# Shaping an antibody against NAD kinase

The target is NAD kinase (nadK) from Syntrophomonas wolfei, the enzyme that converts NAD to NADP. The site spans loops, helices and strands, mixing charged and hydrophobic side chains.

Target sequence: MKIILVNNRFKENTEKKAQEIAGQLSALNVEVIIDNGLDEPYAGTVDFIMVLGGDGTMLRAARRYGQRAIPVLGVNMGTVGFLSNIEINELAEYLPLILREEYSLEARMMLEVAVFQQQSLLTRVFCLNELLLRSNSPRMLSFALEISGQKLEPYRGDGLIVSTTTGSTAYSLSAGGPIADPQLDAFIVTPVASHIINKRPLVVSPEREISLHLLEEREAIIGIDGQIKMDFGAENRVLIKRAPHPLLMVNLKAKPFFTSIDRSLQRQ

Starting antibody Fv: VH: EVQLVQSGAEVKKPGASVKVSCKASGYTFTKYWIHWVRQAPGQGLEWIGGINPSGGYTTYRRKFQGRVTMTADTSTSTVYMELSSLRSEDTAVYYCTRDYEGTYLVSPDYWGQGTLVTVSS VL: DVQVTQSPSSLSASVGDRVTITCRSSQSLANSYGNTFLSWYLHKPGKAPQLLIYGISNRFSGVPDRFSGSGSGTDFTLTISSLQPEDFATYYCLQGTHQPYTFGQGTKVEIK

A model of the two together, with the target as the first chain:
Amino acid sequence: MKIILVNNRFKENTEKKAQEIAGQLSALNVEVIIDNGLDEPYAGTVDFIMVLGGDGTMLRAARRYGQRAIPVLGVNMGTVGFLSNIEINELAEYLPLILREEYSLEARMMLEVAVFQQQSLLTRVFCLNELLLRSNSPRMLSFALEISGQKLEPYRGDGLIVSTTTGSTAYSLSAGGPIADPQLDAFIVTPVASHIINKRPLVVSPEREISLHLLEEREAIIGIDGQIKMDFGAENRVLIKRAPHPLLMVNLKAKPFFTSIDRSLQRQ
Amino acid sequence: EVQLVQSGAEVKKPGASVKVSCKASGYTFTKYWIHWVRQAPGQGLEWIGGINPSGGYTTYRRKFQGRVTMTADTSTSTVYMELSSLRSEDTAVYYCTRDYEGTYLVSPDYWGQGTLVTVSS
Amino acid sequence: DVQVTQSPSSLSASVGDRVTITCRSSQSLANSYGNTFLSWYLHKPGKAPQLLIYGISNRFSGVPDRFSGSGSGTDFTLTISSLQPEDFATYYCLQGTHQPYTFGQGTKVEIK
């Protein structure tokens, strides 16, 4: 059995804990690859991914490995979020179940984001929470949103969020979007400080394609899961689709989403 | 082993251009940004800009915009930085350096050996 | 632009001394997820800069544990617990949160 162990290099002491867990797993004849974010994603075949940290570390793991259909377990190391399943002090209890593959999987929709310059693809990334288009200056943006070729009235404001249901509790929520059941597949399109009074959040079928481009020259950015930032100008266009594969989240311990919403949001 | 190997020292006159190369090895070239940083004599380090080799996407510090061009050749795993309209204050050691992933994670880990560019009249 | 100011600009120290260098930014370096892109570099004349600390407090691979980083928001510290002969160099902090990315002006650590 081969496992990737993902930690967050930006959080204190996660490297030490990752080495401890790798040692425990190696003693059980489990081959362990550590991904602390400094090296390229491991390209070889693995059976399981264990994420040590909070929602941010899970977001990076999802971007790196989510399209490979590998089970991913979130292990909380302090701050309870929406994406961890068990606590670090519970790992030893659940480890026999992990090794025997006695767990269920919950599928979480991901976005596929393609950024173009004119007709040329610049980059393609996947994300678990959201794409943010926002102004990179004090000036408002004027931008076009198309949904499956249908052009909406132009947007004017600070930007727009295109989120998964998993991302509904992140930036989308702060911008006025709804909390969505993460078991649903949908896009949530949430305006950011819209100057146009009737631009409300939209919930959109995951089968749609979403396209964004600026209607005038402005300094803007595309943000991905709040962790990747790309300059975006009048020569650029972004296309957003449901990713080919969902993130496969491991469920070892029941974690009721609706009864834990307030507690999880307070701990963010 | 990650390595960044830069082209040799250059001497230029004011108003000329210089093109410095940075050849990468030991990792997947197209998955990491390359940034350029310079140090003028007696000065600290100054970020110039960066390039994503996958699509040629660039970002430049505003004071260099219009004078700097970065390009990437994925077939040779080489990044180029060209600085035009050279001035005496452009005399510096120029470094290429690898950035982990994307512009949000600007923590350059591996650096080239540096290229001295001298601009003198 | 985010200004990053190091203190002191230079210091003299002996082998075995504890050395502390500070880095202060003109605005918060935390992103919206609470991650801070502040790193520390060692630079010797004629050599490339070397990464010591990333993300405030994480040692880069191969960096001795005498180097530690701390701080939050706008105030950050690099500590060398027991200075070694190879540690005499100029140290820089780098903020990588806000473009343009900016280095501190440097702190030269000299042998007394």

Structures and effects on binding are all computed, not measured. Antibody residues are marked heavy or light and numbered sequentially along each chain; unmarked residues are the target's. Each step mutates the best design so far, initially one with no reliable modelled pose.

## Step 1

Problem: What does heavy p.Lys31Asn with light p.Ser32Asp do?

Solution: Predicted binding stays equally poor, and the pose remains uncertain.

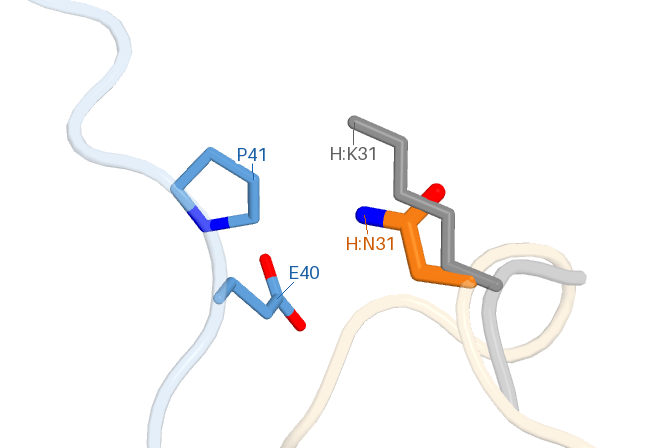
Heavy p.Lys31Asn, old side chain gray and new orange, with target Glu40 and Pro41 in blue. The close-ups each come from a single predicted structure, whose polar contacts are dashed; the text goes by what most predictions agree on, which may be fewer bonds.

## Step 2

Problem: How does heavy p.Lys31Asn fare with light p.Asn31Asp?

Solution: Expected affinity is no better, and no dependable interface emerges.

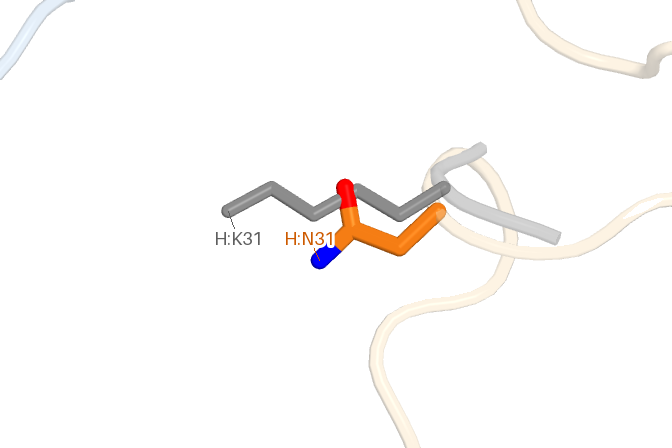
Heavy p.Lys31Asn, old binder overlaid on the new pose, with no target residue close enough to draw.

## Step 3

Problem: What about heavy p.Tyr100Ile?

Solution: This aromatic-to-aliphatic mutation is predicted to be neutral, leaving the pose unresolved.

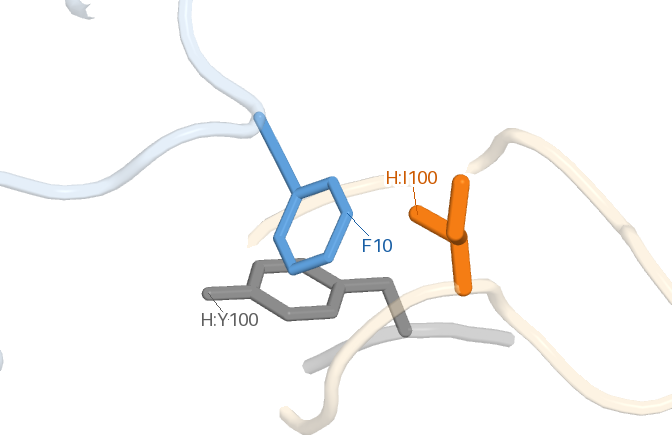
Heavy p.Tyr100Ile near target Phe10, old binder overlaid on the new pose.

## Step 4

Problem: What follows from heavy p.Lys31Asn with light p.Ser57Asp?

Solution: No gain is predicted, and placement is still uncertain. The starting design stays.

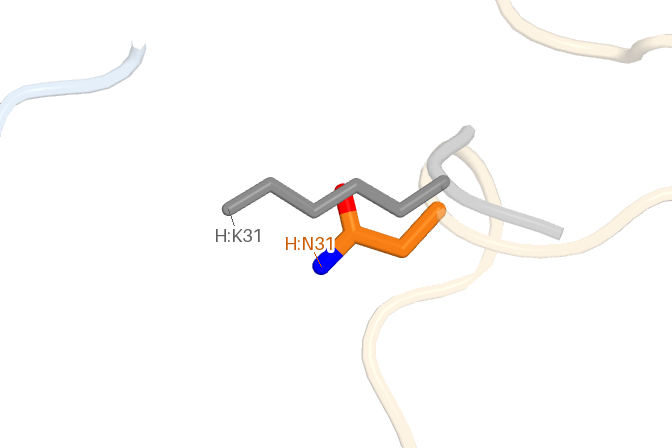
Heavy p.Lys31Asn, old binder overlaid on the new pose, without nearby target residues.

## Step 5

Problem: How does heavy p.Lys31Asn fare with light p.Asn31Asp/p.Asn35Glu?

Solution: The set is predicted to be helpful and is kept. Only light Glu35 distinguishes it from step 2, suggesting that an acid suits this position, though no trustworthy contacts show why.

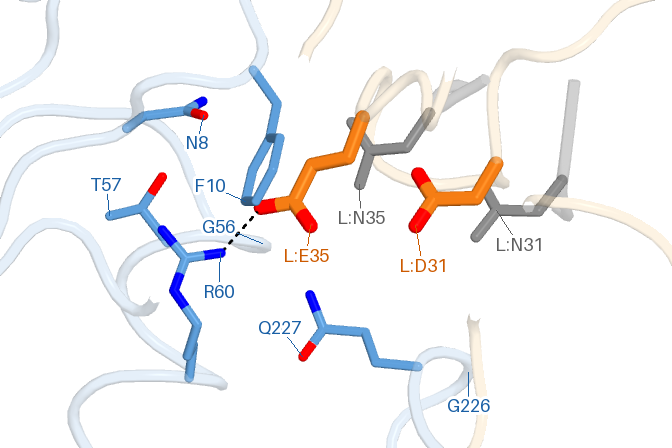
Light p.Asn31Asp/p.Asn35Glu with target Asn8, Phe10 and Arg60.

## Step 6

Problem: What does heavy p.Tyr100Phe/p.Ser107Asp with light p.Glu35Asp do?

Solution: It is expected to enhance affinity greatly, giving the best design so far. A credible pose appears, with heavy Phe100 against Asp39, Glu40, Pro41 and Arg64. Heavy Asp107 forms a salt bridge with Arg9. Light Asp35 pairs with Arg60, hydrogen-bonds to Asn8 and touches Phe10. Complementary charges probably contribute, but no mutation is isolated.

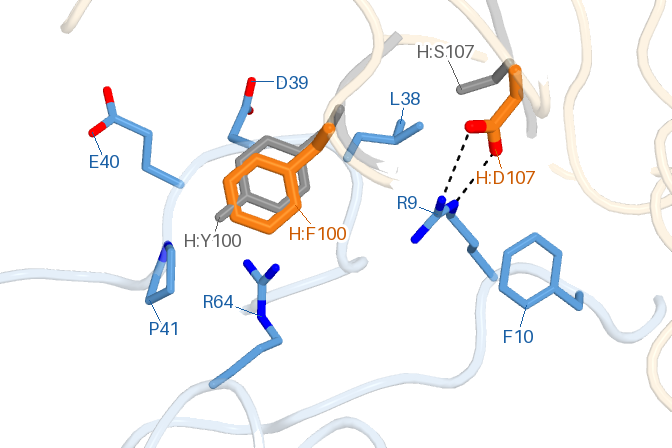
Heavy p.Tyr100Phe/p.Ser107Asp with target Arg9, Asp39 and Arg64.

## Step 7

Problem: What about heavy p.Phe100Tyr/p.Asp107Ser with light p.Ala30Val?

Solution: This is predicted to be very harmful and is dropped. The pose becomes unreliable. Light Ala30 has no persistent target contact, so a bulkier valine might act by distorting its loop.

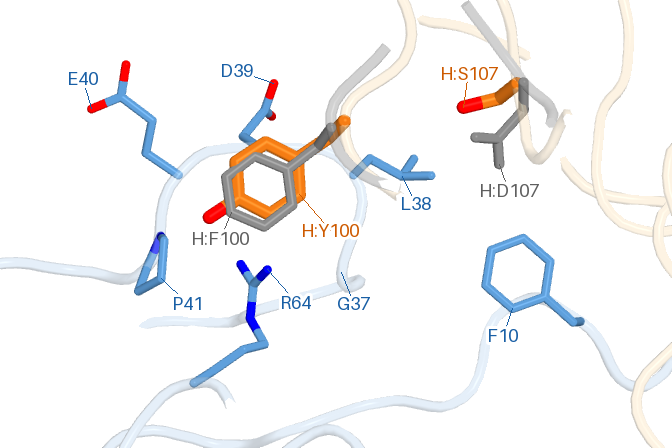
Heavy p.Phe100Tyr/p.Asp107Ser with target Phe10, Asp39 and Arg64.

## Step 8

Problem: And heavy p.Phe100Tyr/p.Asp107Ser with light p.Gly34Ser?

Solution: The combination is predicted to be harmless, but is not adopted. Heavy Tyr100 still covers Asp39 to Pro41, heavy Ser107 loses the Arg9 salt bridge, and light Ser34 grazes Phe10 and Lys11. That bridge seems dispensable here.

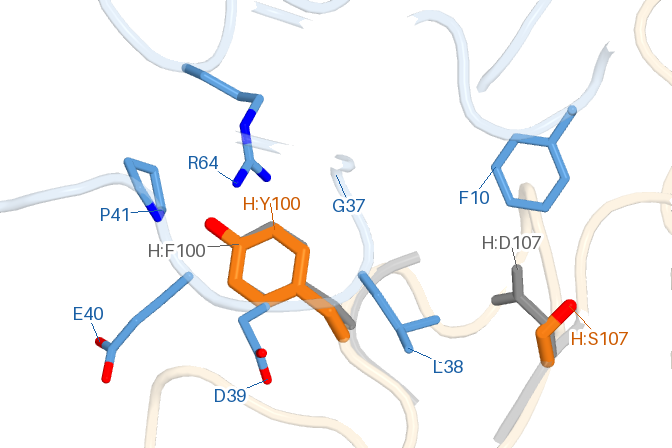
Heavy p.Phe100Tyr/p.Asp107Ser with target Leu38, Asp39 and Pro41.

## Step 9

Problem: How does heavy p.Phe100Tyr/p.Gly102Ser/p.Asp107Ser fare?

Solution: It is expected to reduce affinity and is discarded. Heavy Ser102 only brushes Ile228. Heavy Thr103 gains contact with Gln227 and Ile228, but heavy Tyr57 leaves Leu122, and light Asn58 loses its bonds to the Lys11 and Thr14 backbones. With the Arg9 bridge also gone, losses may outweigh gains.

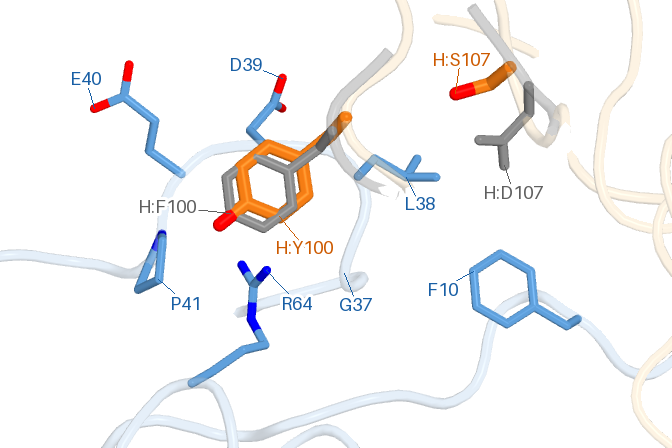
Heavy p.Phe100Tyr/p.Asp107Ser with target Leu38, Glu40 and Pro41.

## Step 10

Problem: What follows from heavy p.Tyr57Thr/p.Phe100His/p.Thr103Val with light p.Phe37Glu?

Solution: Predicted affinity holds about level, so nothing carries forward. Heavy Thr57 loses Leu122, heavy His100 shifts to Arg9 and Leu38, and heavy Val103 lacks threonine's bond to the Lys229 backbone. Light Glu37 still meets Phe10. New hydrogen bonds to Leu38 and Asp231 may compensate.

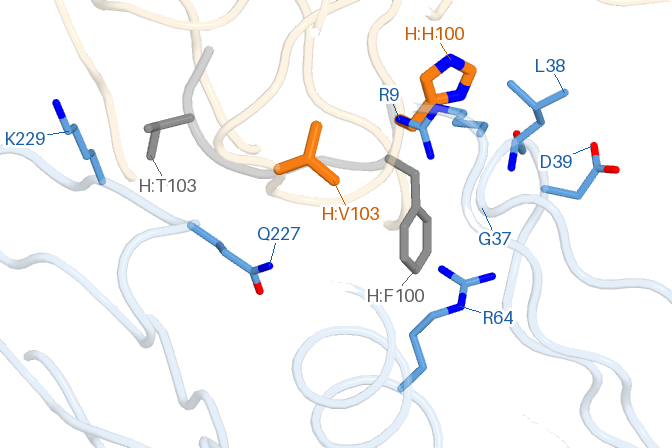
Heavy p.Phe100His/p.Thr103Val with target Arg9, Leu38 and Lys229.

## Step 11

Problem: What does heavy p.Phe100Tyr/p.Val106Gly/p.Asp107Ser do?

Solution: Predicted to be harmful, it is set aside. Heavy Val106 rests against Phe10, which glycine scarcely reaches, and the Arg9 bridge disappears. Glycine may also loosen the loop, despite a new salt bridge from heavy Glu101 to Arg60.

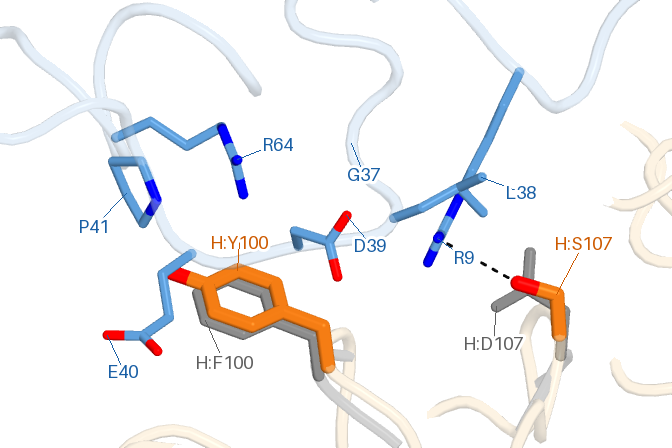
Heavy p.Phe100Tyr/p.Asp107Ser with target Arg9, Leu38 and Arg64.

## Step 12

Problem: What about heavy p.Phe100Tyr/p.Gly102Asp/p.Val106Phe/p.Asp107Ser?

Solution: These mutations are expected to enhance affinity and are kept. Heavy Asp102 meets Ile228, heavy Glu101 pairs with Arg60 and Arg64, and heavy Tyr104 hydrogen-bonds to Gln227. Salt bridges from heavy 107 to Arg9 and light Asp35 to Arg60 disappear. Unlike valine, heavy Phe106 makes no lasting target contact, so any contribution may come through loop shape.

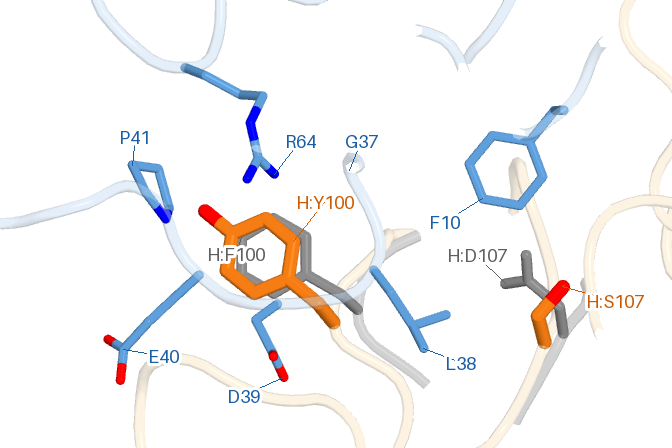
Heavy p.Phe100Tyr/p.Asp107Ser with target Phe10, Glu40 and Arg64.

## Step 13

Problem: How does heavy p.Tyr32Asn fare with light p.Ser32Tyr/p.Phe37Val/p.Ser57Lys?

Solution: The set is expected to reduce affinity sharply and is rejected. No reliable pose survives. Removing heavy Tyr32 from Asp39 and Glu40, or light Phe37 from Phe10, could be responsible, as could the added bulk or charge.

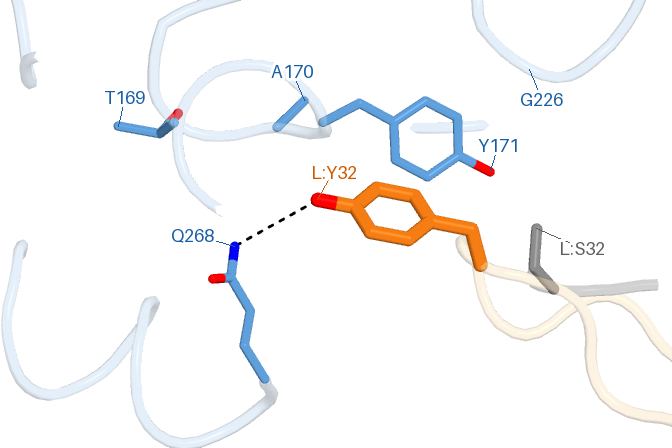
Light p.Ser32Tyr with target Tyr171 and Gly226.

## Step 14

Problem: What follows from heavy p.Thr103Asn/p.Leu105Met/p.Ser107Tyr with light p.Tyr54Glu?

Solution: Little change is predicted, and the best design so far stands. Heavy Asn103 still bonds to the Lys229 backbone, while heavy Met105 keeps Phe10 but loses Arg60. Heavy Tyr107 lies against Phe10 and Leu38, and light Glu54 trades Phe10 contact for an Arg9 salt bridge. These exchanges apparently balance.

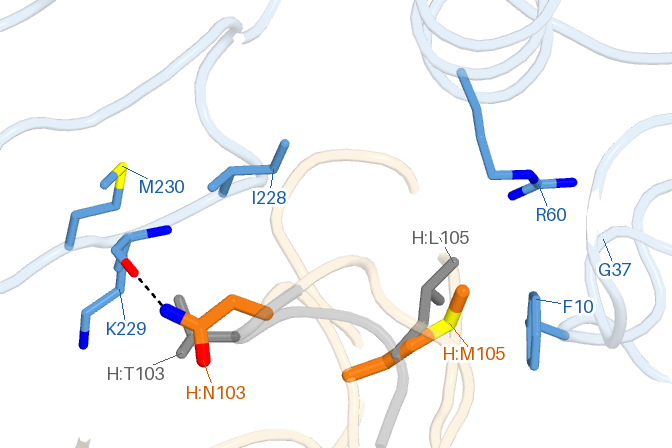
Heavy p.Thr103Asn/p.Leu105Met with target Phe10, Arg60 and Lys229.

## Step 15

Problem: What does heavy p.Tyr57Trp/p.Asp102Gly with light p.Ser32Asp/p.His98Asp do?

Solution: It is predicted to be helpful and is retained. Heavy Trp57 spreads its larger ring over Lys229 as well as Leu122 and Met230, giving up tyrosine's bond to the Asp231 backbone. Light Asp32 hydrogen-bonds to Tyr171, whereas serine merely grazes Gly226. Heavy Gly102 releases Ile228, and light Asp98 has no stable contact. The added packing and bond plausibly help, but their effects cannot be separated.

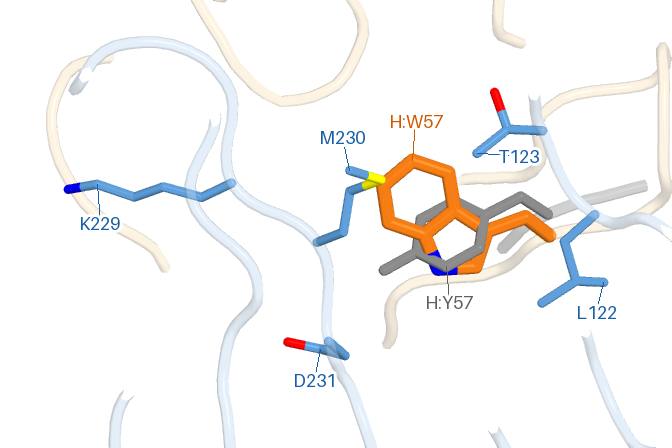
Heavy p.Tyr57Trp with target Leu122, Lys229 and Met230.

## What the target wants

Step 15 gives the best design overall, with a confident model and far better predicted binding than the start. It carries heavy p.Lys31Asn/p.Tyr57Trp/p.Val106Phe and light p.Asn31Asp/p.Ser32Asp/p.Asn35Asp/p.His98Asp.

Final design: VH: EVQLVQSGAEVKKPGASVKVSCKASGYTFTNYWIHWVRQAPGQGLEWIGGINPSGGWTTYRRKFQGRVTMTADTSTSTVYMELSSLRSEDTAVYYCTRDYEGTYLFSPDYWGQGTLVTVSS VL: DVQVTQSPSSLSASVGDRVTITCRSSQSLADDYGDTFLSWYLHKPGKAPQLLIYGISNRFSGVPDRFSGSGSGTDFTLTISSLQPEDFATYYCLQGTDQPYTFGQGTKVEIK

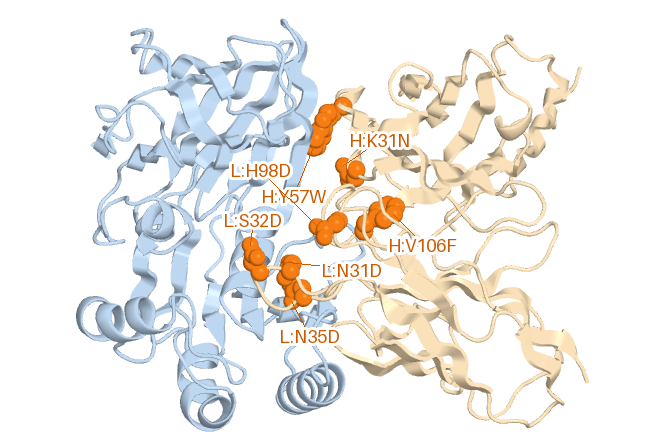
The final complex, target pale blue and antibody pale orange, with side chains that differ from the start as orange spheres.

The predictions favor an acid at light 35, near Asn8 and Lys11, and, less certainly, at light 32, facing Tyr171. They favor aromatics at heavy 32 and 100 against Asp39 and Glu40, and at heavy 57 over Leu122 and Met230. Heavy Tyr104 and light Tyr33 cover Gln227, hydrophobic heavy Leu105 and light Tyr54 meet Phe10, and polar heavy Thr103 bonds to the Lys229 backbone. An acid at heavy 107 appears optional.

The predictions disfavor combinations containing light Val30, heavy Ser102 or heavy Gly106, and the set that removes the rings at heavy 32 and light 37. None of these mutations is tested alone, so each warning is tentative.